User: The target is an anti-sigma factor antagonist from Schaedlerella: MAGSWRNKEEGRTMSYIKKIEGDTIVIYEGDQKDFWIQETVGETYMKAFLGGRLKSVYVHDFSDEMLAFVSIGMNLILDFSAVSYMSFSFMRALLSIQQEIEKKDAELKLIRLPEHIYGEFEKTGFSELLDLGV

The starting design is a 69-residue minibinder: MKLTKEQLKKLSSKFFSSKSERIDFVTNASDEDFYKLESEVEDFLDEEDLELNIEDVWDQLFFGDDILQ

Predicted starting complex, target first:
Amino acid sequence: MAGSWRNKEEGRTMSYIKKIEGDTIVIYEGDQKDFWIQETVGETYMKAFLGGRLKSVYVHDFSDEMLAFVSIGMNLILDFSAVSYMSFSFMRALLSIQQEIEKKDAELKLIRLPEHIYGEFEKTGFSELLDLGV
Amino acid sequence: MKLTKEQLKKLSSKFFSSKSERIDFVTNASDEDFYKLESEVEDFLDEEDLELNIEDVWDQLFFGDDILQ
Repeated sequence: MAGSWRNKEEGRTMSYIKKIEGDTIVIYEGDQKDFWIQETVGETYMKAFLGGRLKSVYVHDFSDEMLAFVSIGMNLILDFSAVSYMSFSFMRALLSIQQEIEKKDAELKLIRLPEHIYGEFEKTGFSELLDLGV
Repeated sequence: MKLTKEQLKKLSSKFFSSKSERIDFVTNASDEDFYKLESEVEDFLDEEDLELNIEDVWDQLFFGDDILQ
């Protein structure tokens, strides 16, 4: 199916630029700051303030960053207070991170979810599998 | 561009007969299960002559309120 294969590749080739700005990883789509991760690294935890639009195309970069901290046994606290949008694929990536962090006997905690984001966790059943800090 | 309500219901009913079944799939499915689903969804989009981003279809399929019971 040449058409569906080409559409799939076109969707995967949407360009964005990842930059490190101090303690913040920023993803630009065109000239727009679209997604960002501000990291505060403690002794046993890393707290990430997430902001903007958690699009599926950003999942690989996000997961790699989180899993680097998971690999050294750190606890993760993810603050969603500045998140405006989250794709289903991004939500699924959080469950995968939960599974990996449990293997390290560490904890993943999601905090300060906006009401509409919390609603998406409820619709999918992920609210029963993740610590949403409520 | 989105699937219409009728198209979404047609697509969703191929894989899930209830909201509970959809939740069970999301919480238990492997990456291979999702890859297989992706292939089926792409076939559906081709059959309907739709050029939609598959990721937008995921949002409609899994975050939709009114397509399953």

Where do they meet?

Expert: Around target F88, which binder V26, F34, W58, F62 and F63 surround. Binder I23 and T27 lie along the target's T124–L129 stretch, while binder D31, E55 and D59 make polar contacts with target R92, S89 and Y85, respectively. All structures and effects on binding here are computed estimates, not measurements.

User: Label the L50A/F63A variant as a predicted gain, loss or neutral for binding.

Expert: A large loss, so the start remains the incumbent. Binder F63 nestles among target S87, F88, M91, E120 and T124, whereas loop residue L50 has no steady partner. The variant cannot be placed reliably. Losing the ring probably leaves a cavity, though the two substitutions aren't tested separately.

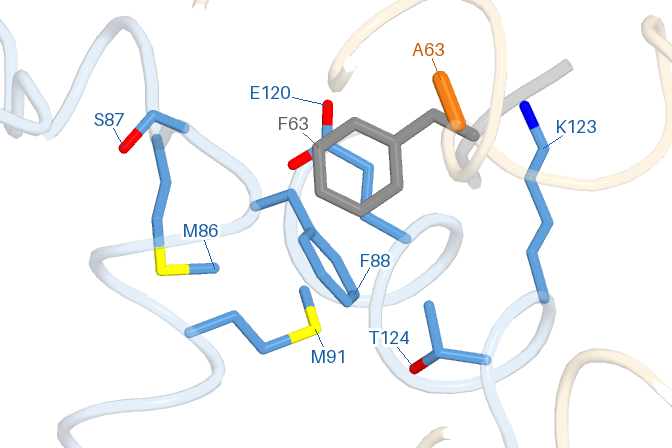
F63A laid onto the earlier pose, with the old side chain gray, the new one orange and target residues, including F88, M91 and T124, blue. Only one of the repeated predictions is pictured each time, with dashes for its possible hydrogen bonds; the description keeps to bonds found in a majority of the models.

User: What's the predicted binding outcome of K5E/I23K?

Expert: An improvement, making it the incumbent. In binder helix 2, I23 rests on target T124. With lysine, the pose shifts, and K23 lies against target K123 and G125 and hydrogen-bonds to the E122 backbone. A long chain with a polar tip plausibly suits this edge. Binder position 5 makes no lasting contact either way, but may still contribute.

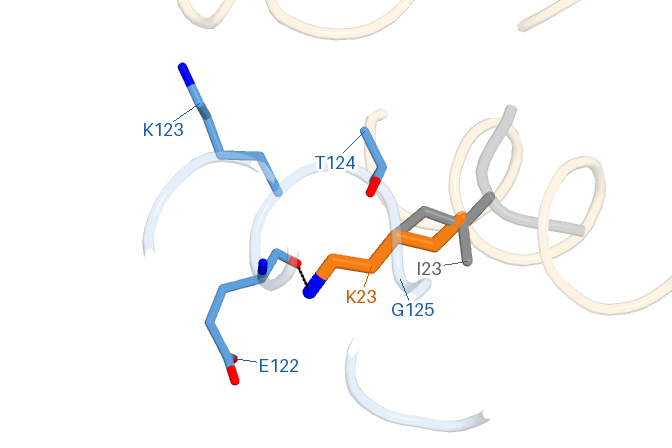
I23K beside target E122, K123, T124 and G125.

User: Is E55D/F63Y expected to bind the target worse?

Expert: Yes, far worse, and no dependable pose emerges. In helix 4, binder E55 touches target S56 and hydrogen-bonds to S89, which the shorter aspartate may not reach. Tyrosine at 63 would bring a hydroxyl into a partly greasy pocket. Either could be responsible.

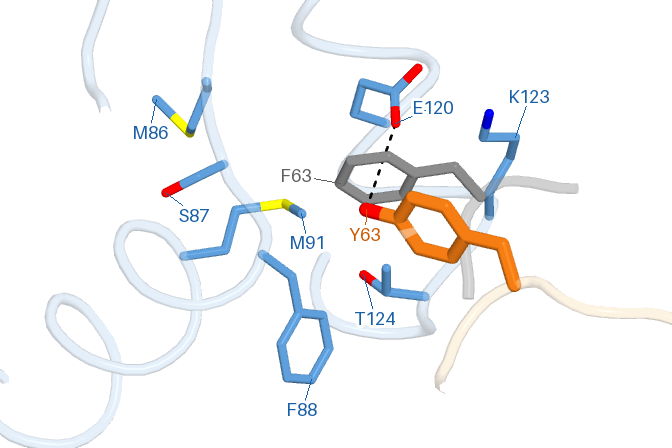
F63Y among target S87, F88, M91, E120 and T124.

User: How's modelled binding affected by F34Y?

Expert: Positively, by a wide margin, and it becomes the incumbent. Both rings, in binder helix 3, lie against target F88 and R92. Binder T27 gains contact with target E128, while binder D31 loses its salt bridge to R92. The hydroxyl may suit the arginine's polar surroundings, but the contacts don't explain so large a gain.

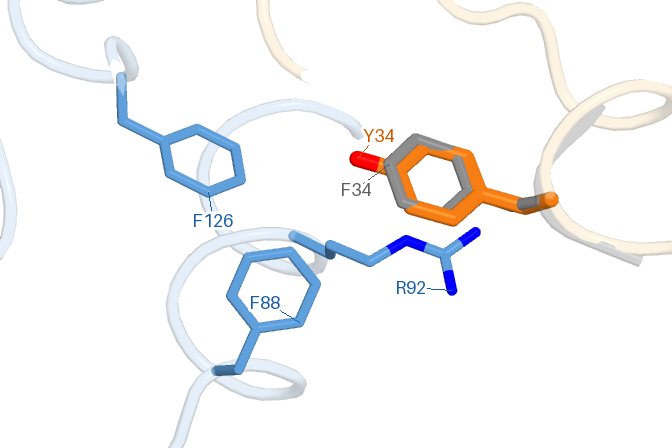
F34Y with target F88, R92 and F126.

User: Does W58L/G64S give the target a stronger predicted partner than the incumbent?

Expert: Yes, a stronger one, and both substitutions carry forward. Binder W58 in helix 4 touches target F88 and leucine doesn't, so that contact appears dispensable. Loop position 64 only grazes target K123, before and after. A new salt bridge from binder E38 to target R92 may help.

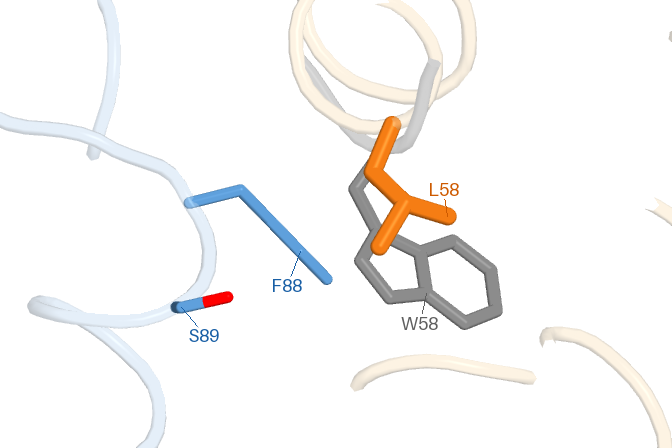
W58L near target F88 and S89.

User: Is V26I/N53E computed to bind more tightly than the incumbent?

Expert: No, more weakly. Binder I26 keeps valine's contacts with target F88, T124 and F126, and loop position 53 goes from brushing target E9 to a salt bridge with R12. However, the pose shifts, binder T27 leaves target G125, and binder E55 switches a hydrogen bond from target S89 to Y85. The extra bulk at 26 may be displacing the binder.

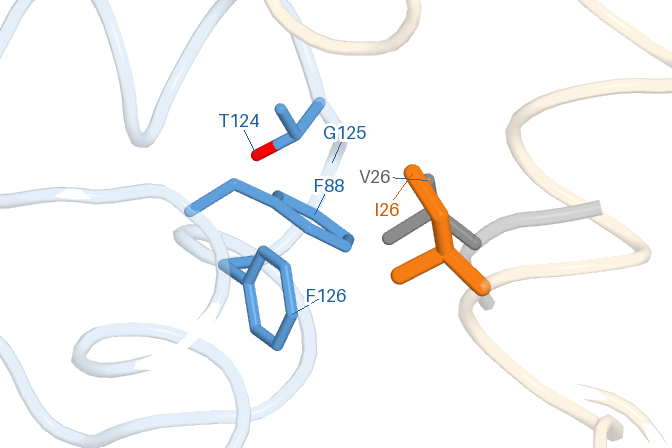
V26I against target F88, T124 and F126.

User: Gain, loss or neutral: what's the prediction for L52M/F63I?

Expert: A large loss. Binder I63 still reaches target M91 and E120, but gives up S87, F88, T124 and the backbone hydrogen bond to K123. A smaller, branched side chain probably cannot fill the ring's space. Binder loop position 52 loses only a faint contact with target E9.

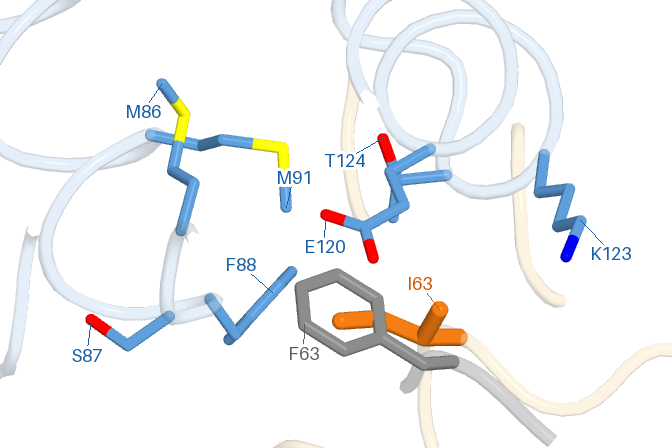
F63I with target F88, M91, E120, K123 and T124.

User: What binding outcome is expected for R22S/K23H?

Expert: A large reduction. In the incumbent, binder K23 forms a salt bridge with target E128. Histidine, shorter and mostly neutral, instead lies along target K123 to G125 and hydrogen-bonds to the K123 backbone, while binder F63 loses its bond to that residue. R22S removes a glancing contact with target K123 and another positive charge, so either substitution could matter.

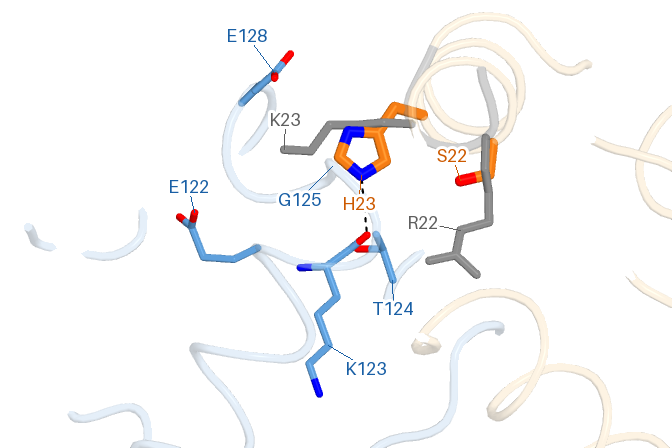
K23H and R22S near target K123, T124, G125 and E128.

User: Is M1G/R22S predicted to bind worse?

Expert: Yes, much worse, with no trustworthy placement. Binder M1 has no stable contact and R22 only skims target K123, so the contacts explain little. R22S features in both this loss and the previous one, hinting that arginine supports helix 2, but it is never tested alone.

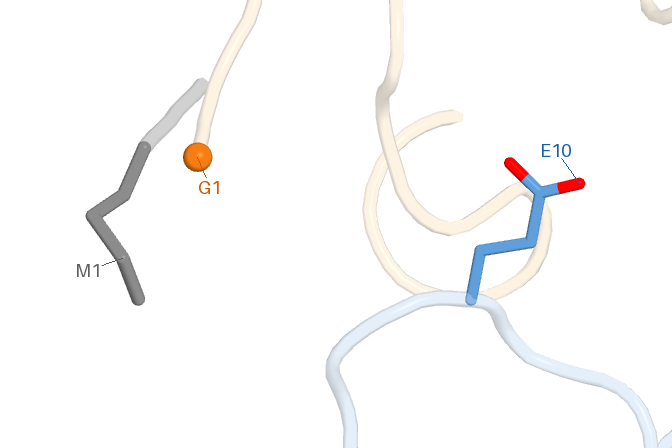
M1G with target E10.

User: How does I54W/E55L affect computed binding?

Expert: Very negatively. Binder position 54, previously off the interface, now puts tryptophan against target F88. Leucine cannot make binder E55's side-chain hydrogen bonds to target S56 and S89, and in the shifted pose it sits by E120, K123 and T124. The added hydrophobic surface seems to draw helix 4 into a poorer arrangement.

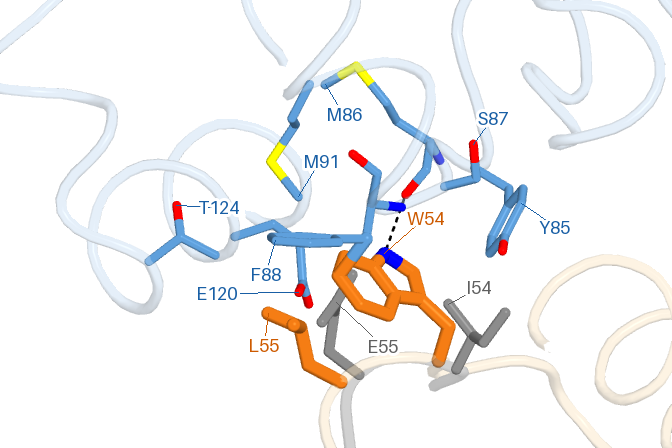
E55L and I54W, with the old binder laid onto the new pose, near target F88, E120 and T124.

User: Should D31N/D59L give the target a stronger partner than the incumbent?

Expert: No, a far weaker one is predicted. Binder D59 in helix 4 touches target S87 and hydrogen-bonds to Y85 and the F88 backbone. Leucine's side chain cannot accept those bonds, which may be why no convincing pose appears. Binder D31 hardly reaches target R92 here, making it the less likely cause.

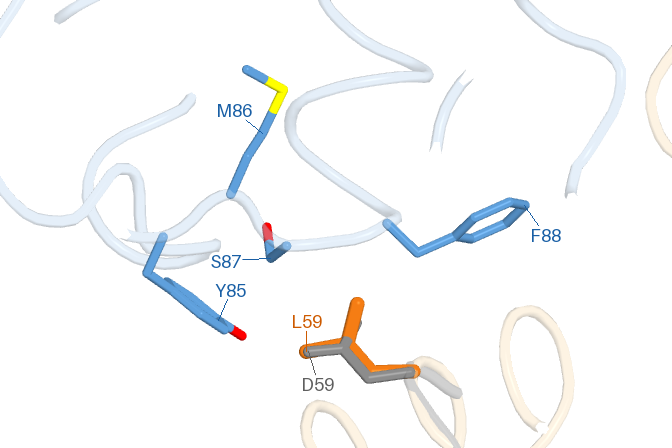
D59L laid onto the earlier pose, beside target Y85, S87 and F88.

User: Does V26L/Y34I bind more tightly than the incumbent in the predictions?

Expert: No, binding is weaker. Binder position 26 loses target F126, and position 34 loses target F88 while keeping R92. The pose shifts, and binder D31 replaces E38 as that arginine's salt-bridge partner. Both substitutions plausibly loosen the fit around the target's aromatic patch.

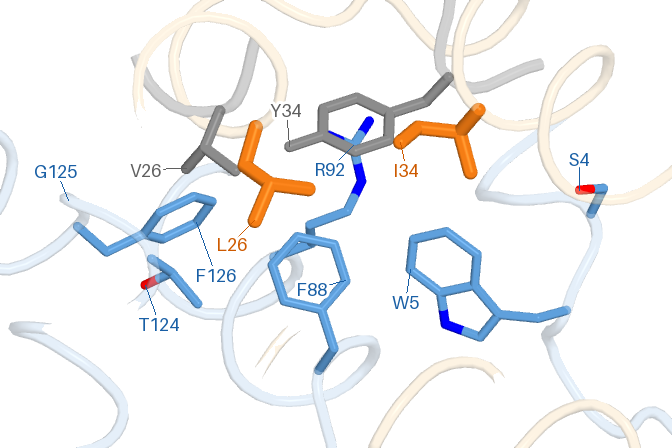
V26L and Y34I with target F88, R92, T124 and F126.

User: Label V26M/L52K as an expected gain, loss or neutral.

Expert: A large loss. Binder M26 keeps valine's partners, and position 52 merely trades a light touch on target E9 for one on E10. The pose moves, separating binder T27, E38 and E55 from target G125, R92 and S89, respectively. Every larger residue tried at 26 accompanies a shift, suggesting limited room, although each comes with another substitution.

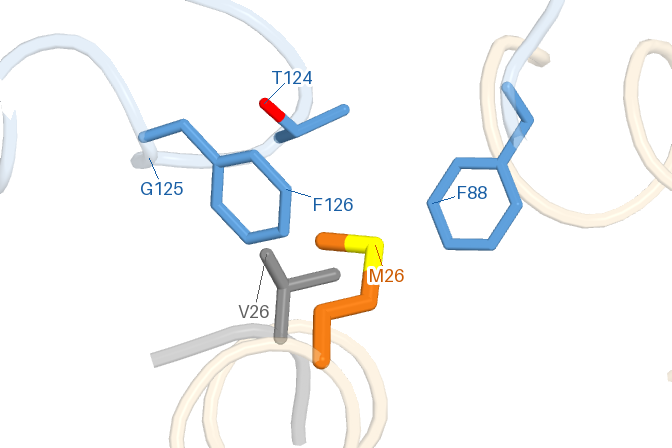
V26M against target F88, T124 and F126.

User: What's the modelled binding outcome of F62L?

Expert: A large reduction. Binder F62 in helix 4 rests against target F88, and with leucine the binder finds no well-defined position. This substitution stands alone, so the loss is its own. Hydrophobicity apparently isn't enough, and the broad, flat ring probably matters.

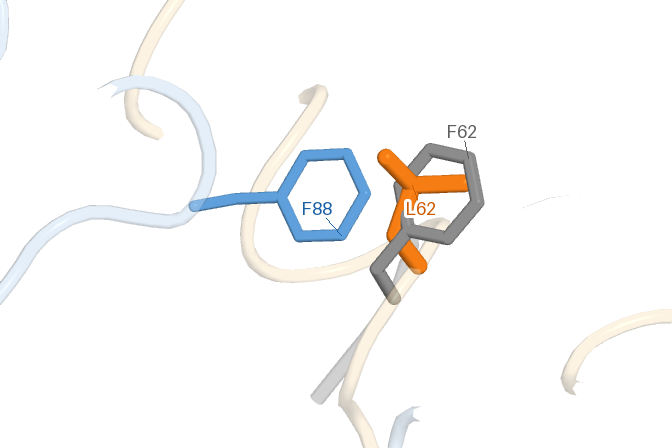
F62L laid onto the earlier pose, beside target F88.

User: Is T27R/D43S expected to bind worse?

Expert: No, better, and it becomes the incumbent. Binder T27 touches target G125, whereas arginine reaches L129 and forms a salt bridge with E128. That pairing may outweigh the salt bridges lost between binder K23 and target E128, and between binder D65 and target K123. Position 43 in helix 3 has no steady contact either way, though its share is unknown.

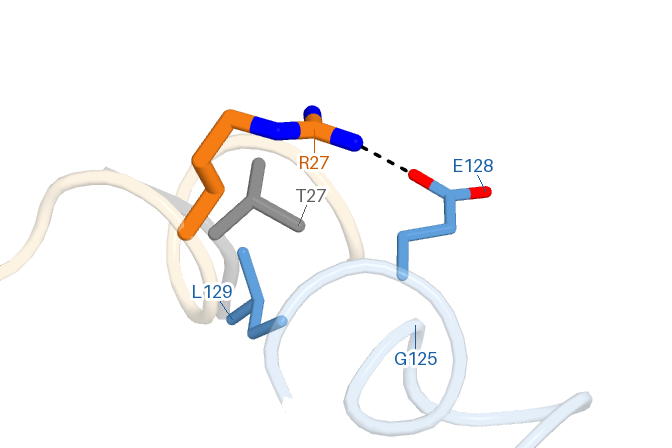
T27R with target G125, E128 and L129.

User: How's predicted binding affected by F25Y/N53S?

Expert: Positively, so both are kept. Neither position 25 in helix 2 nor loop position 53 holds on to the target, before or after. Binder K23 regains target E128, binder E55 trades target S89 for K55 and the S56 backbone, and binder D59 loses target S87. The benefit looks indirect, and the contacts don't settle its cause.

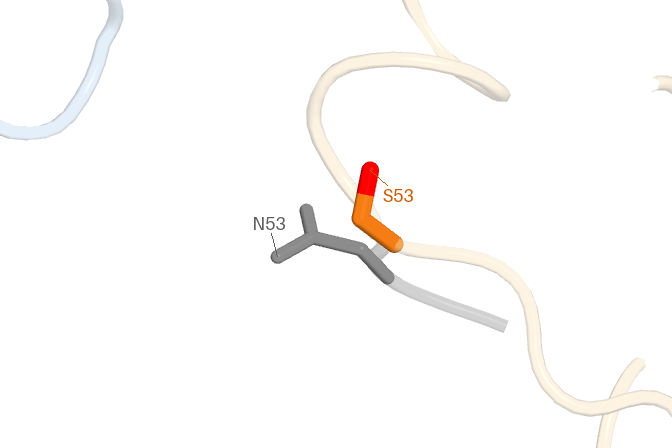
N53S, with no target residue close enough to be drawn.

User: Which design is best overall?

Expert: The one carrying K5E/I23K/F25Y/T27R/F34Y/D43S/N53S/W58L/G64S, predicted to bind far better than the start: MKLTEEQLKKLSSKFFSSKSERKDYVRNASDEDYYKLESEVESFLDEEDLELSIEDVLDQLFFSDDILQ

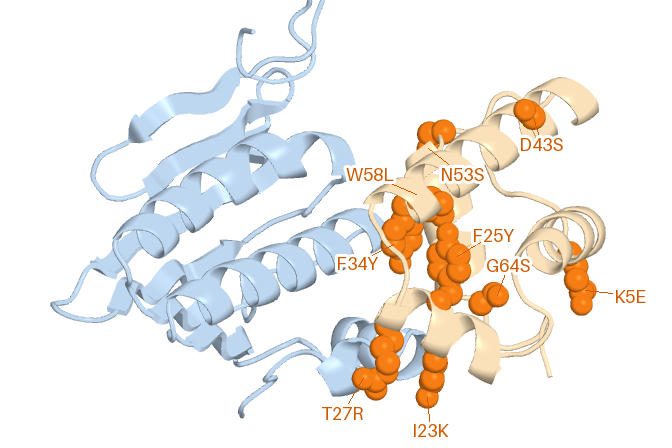
The final complex, with the target pale blue, the binder pale orange and side chains that differ from the start as orange spheres.

User: What does this target want from a binder?

Expert: The predictions favor a close-fitting core around target F88: phenylalanine at binder 62 and 63, tyrosine at 34, and a compact valine at 26 that also meets target F126. The evidence is cleanest at 34 and 62, each changed alone. Tryptophan at 58 appears unnecessary.

Around that core, they favor matching charges and hydrogen bonds. Binder K23 and R27 pair with target E128, binder D31 and E38 with target R92, and binder D65 with target K123. Binder E55 bonds to target S56, and binder D59 to target Y85 and the F88 backbone.

They disfavor replacing either core phenylalanine, enlarging 26, or putting leucine at 55 or 59, and serine at 22 is suspect too. Most of those warnings rest on paired substitutions.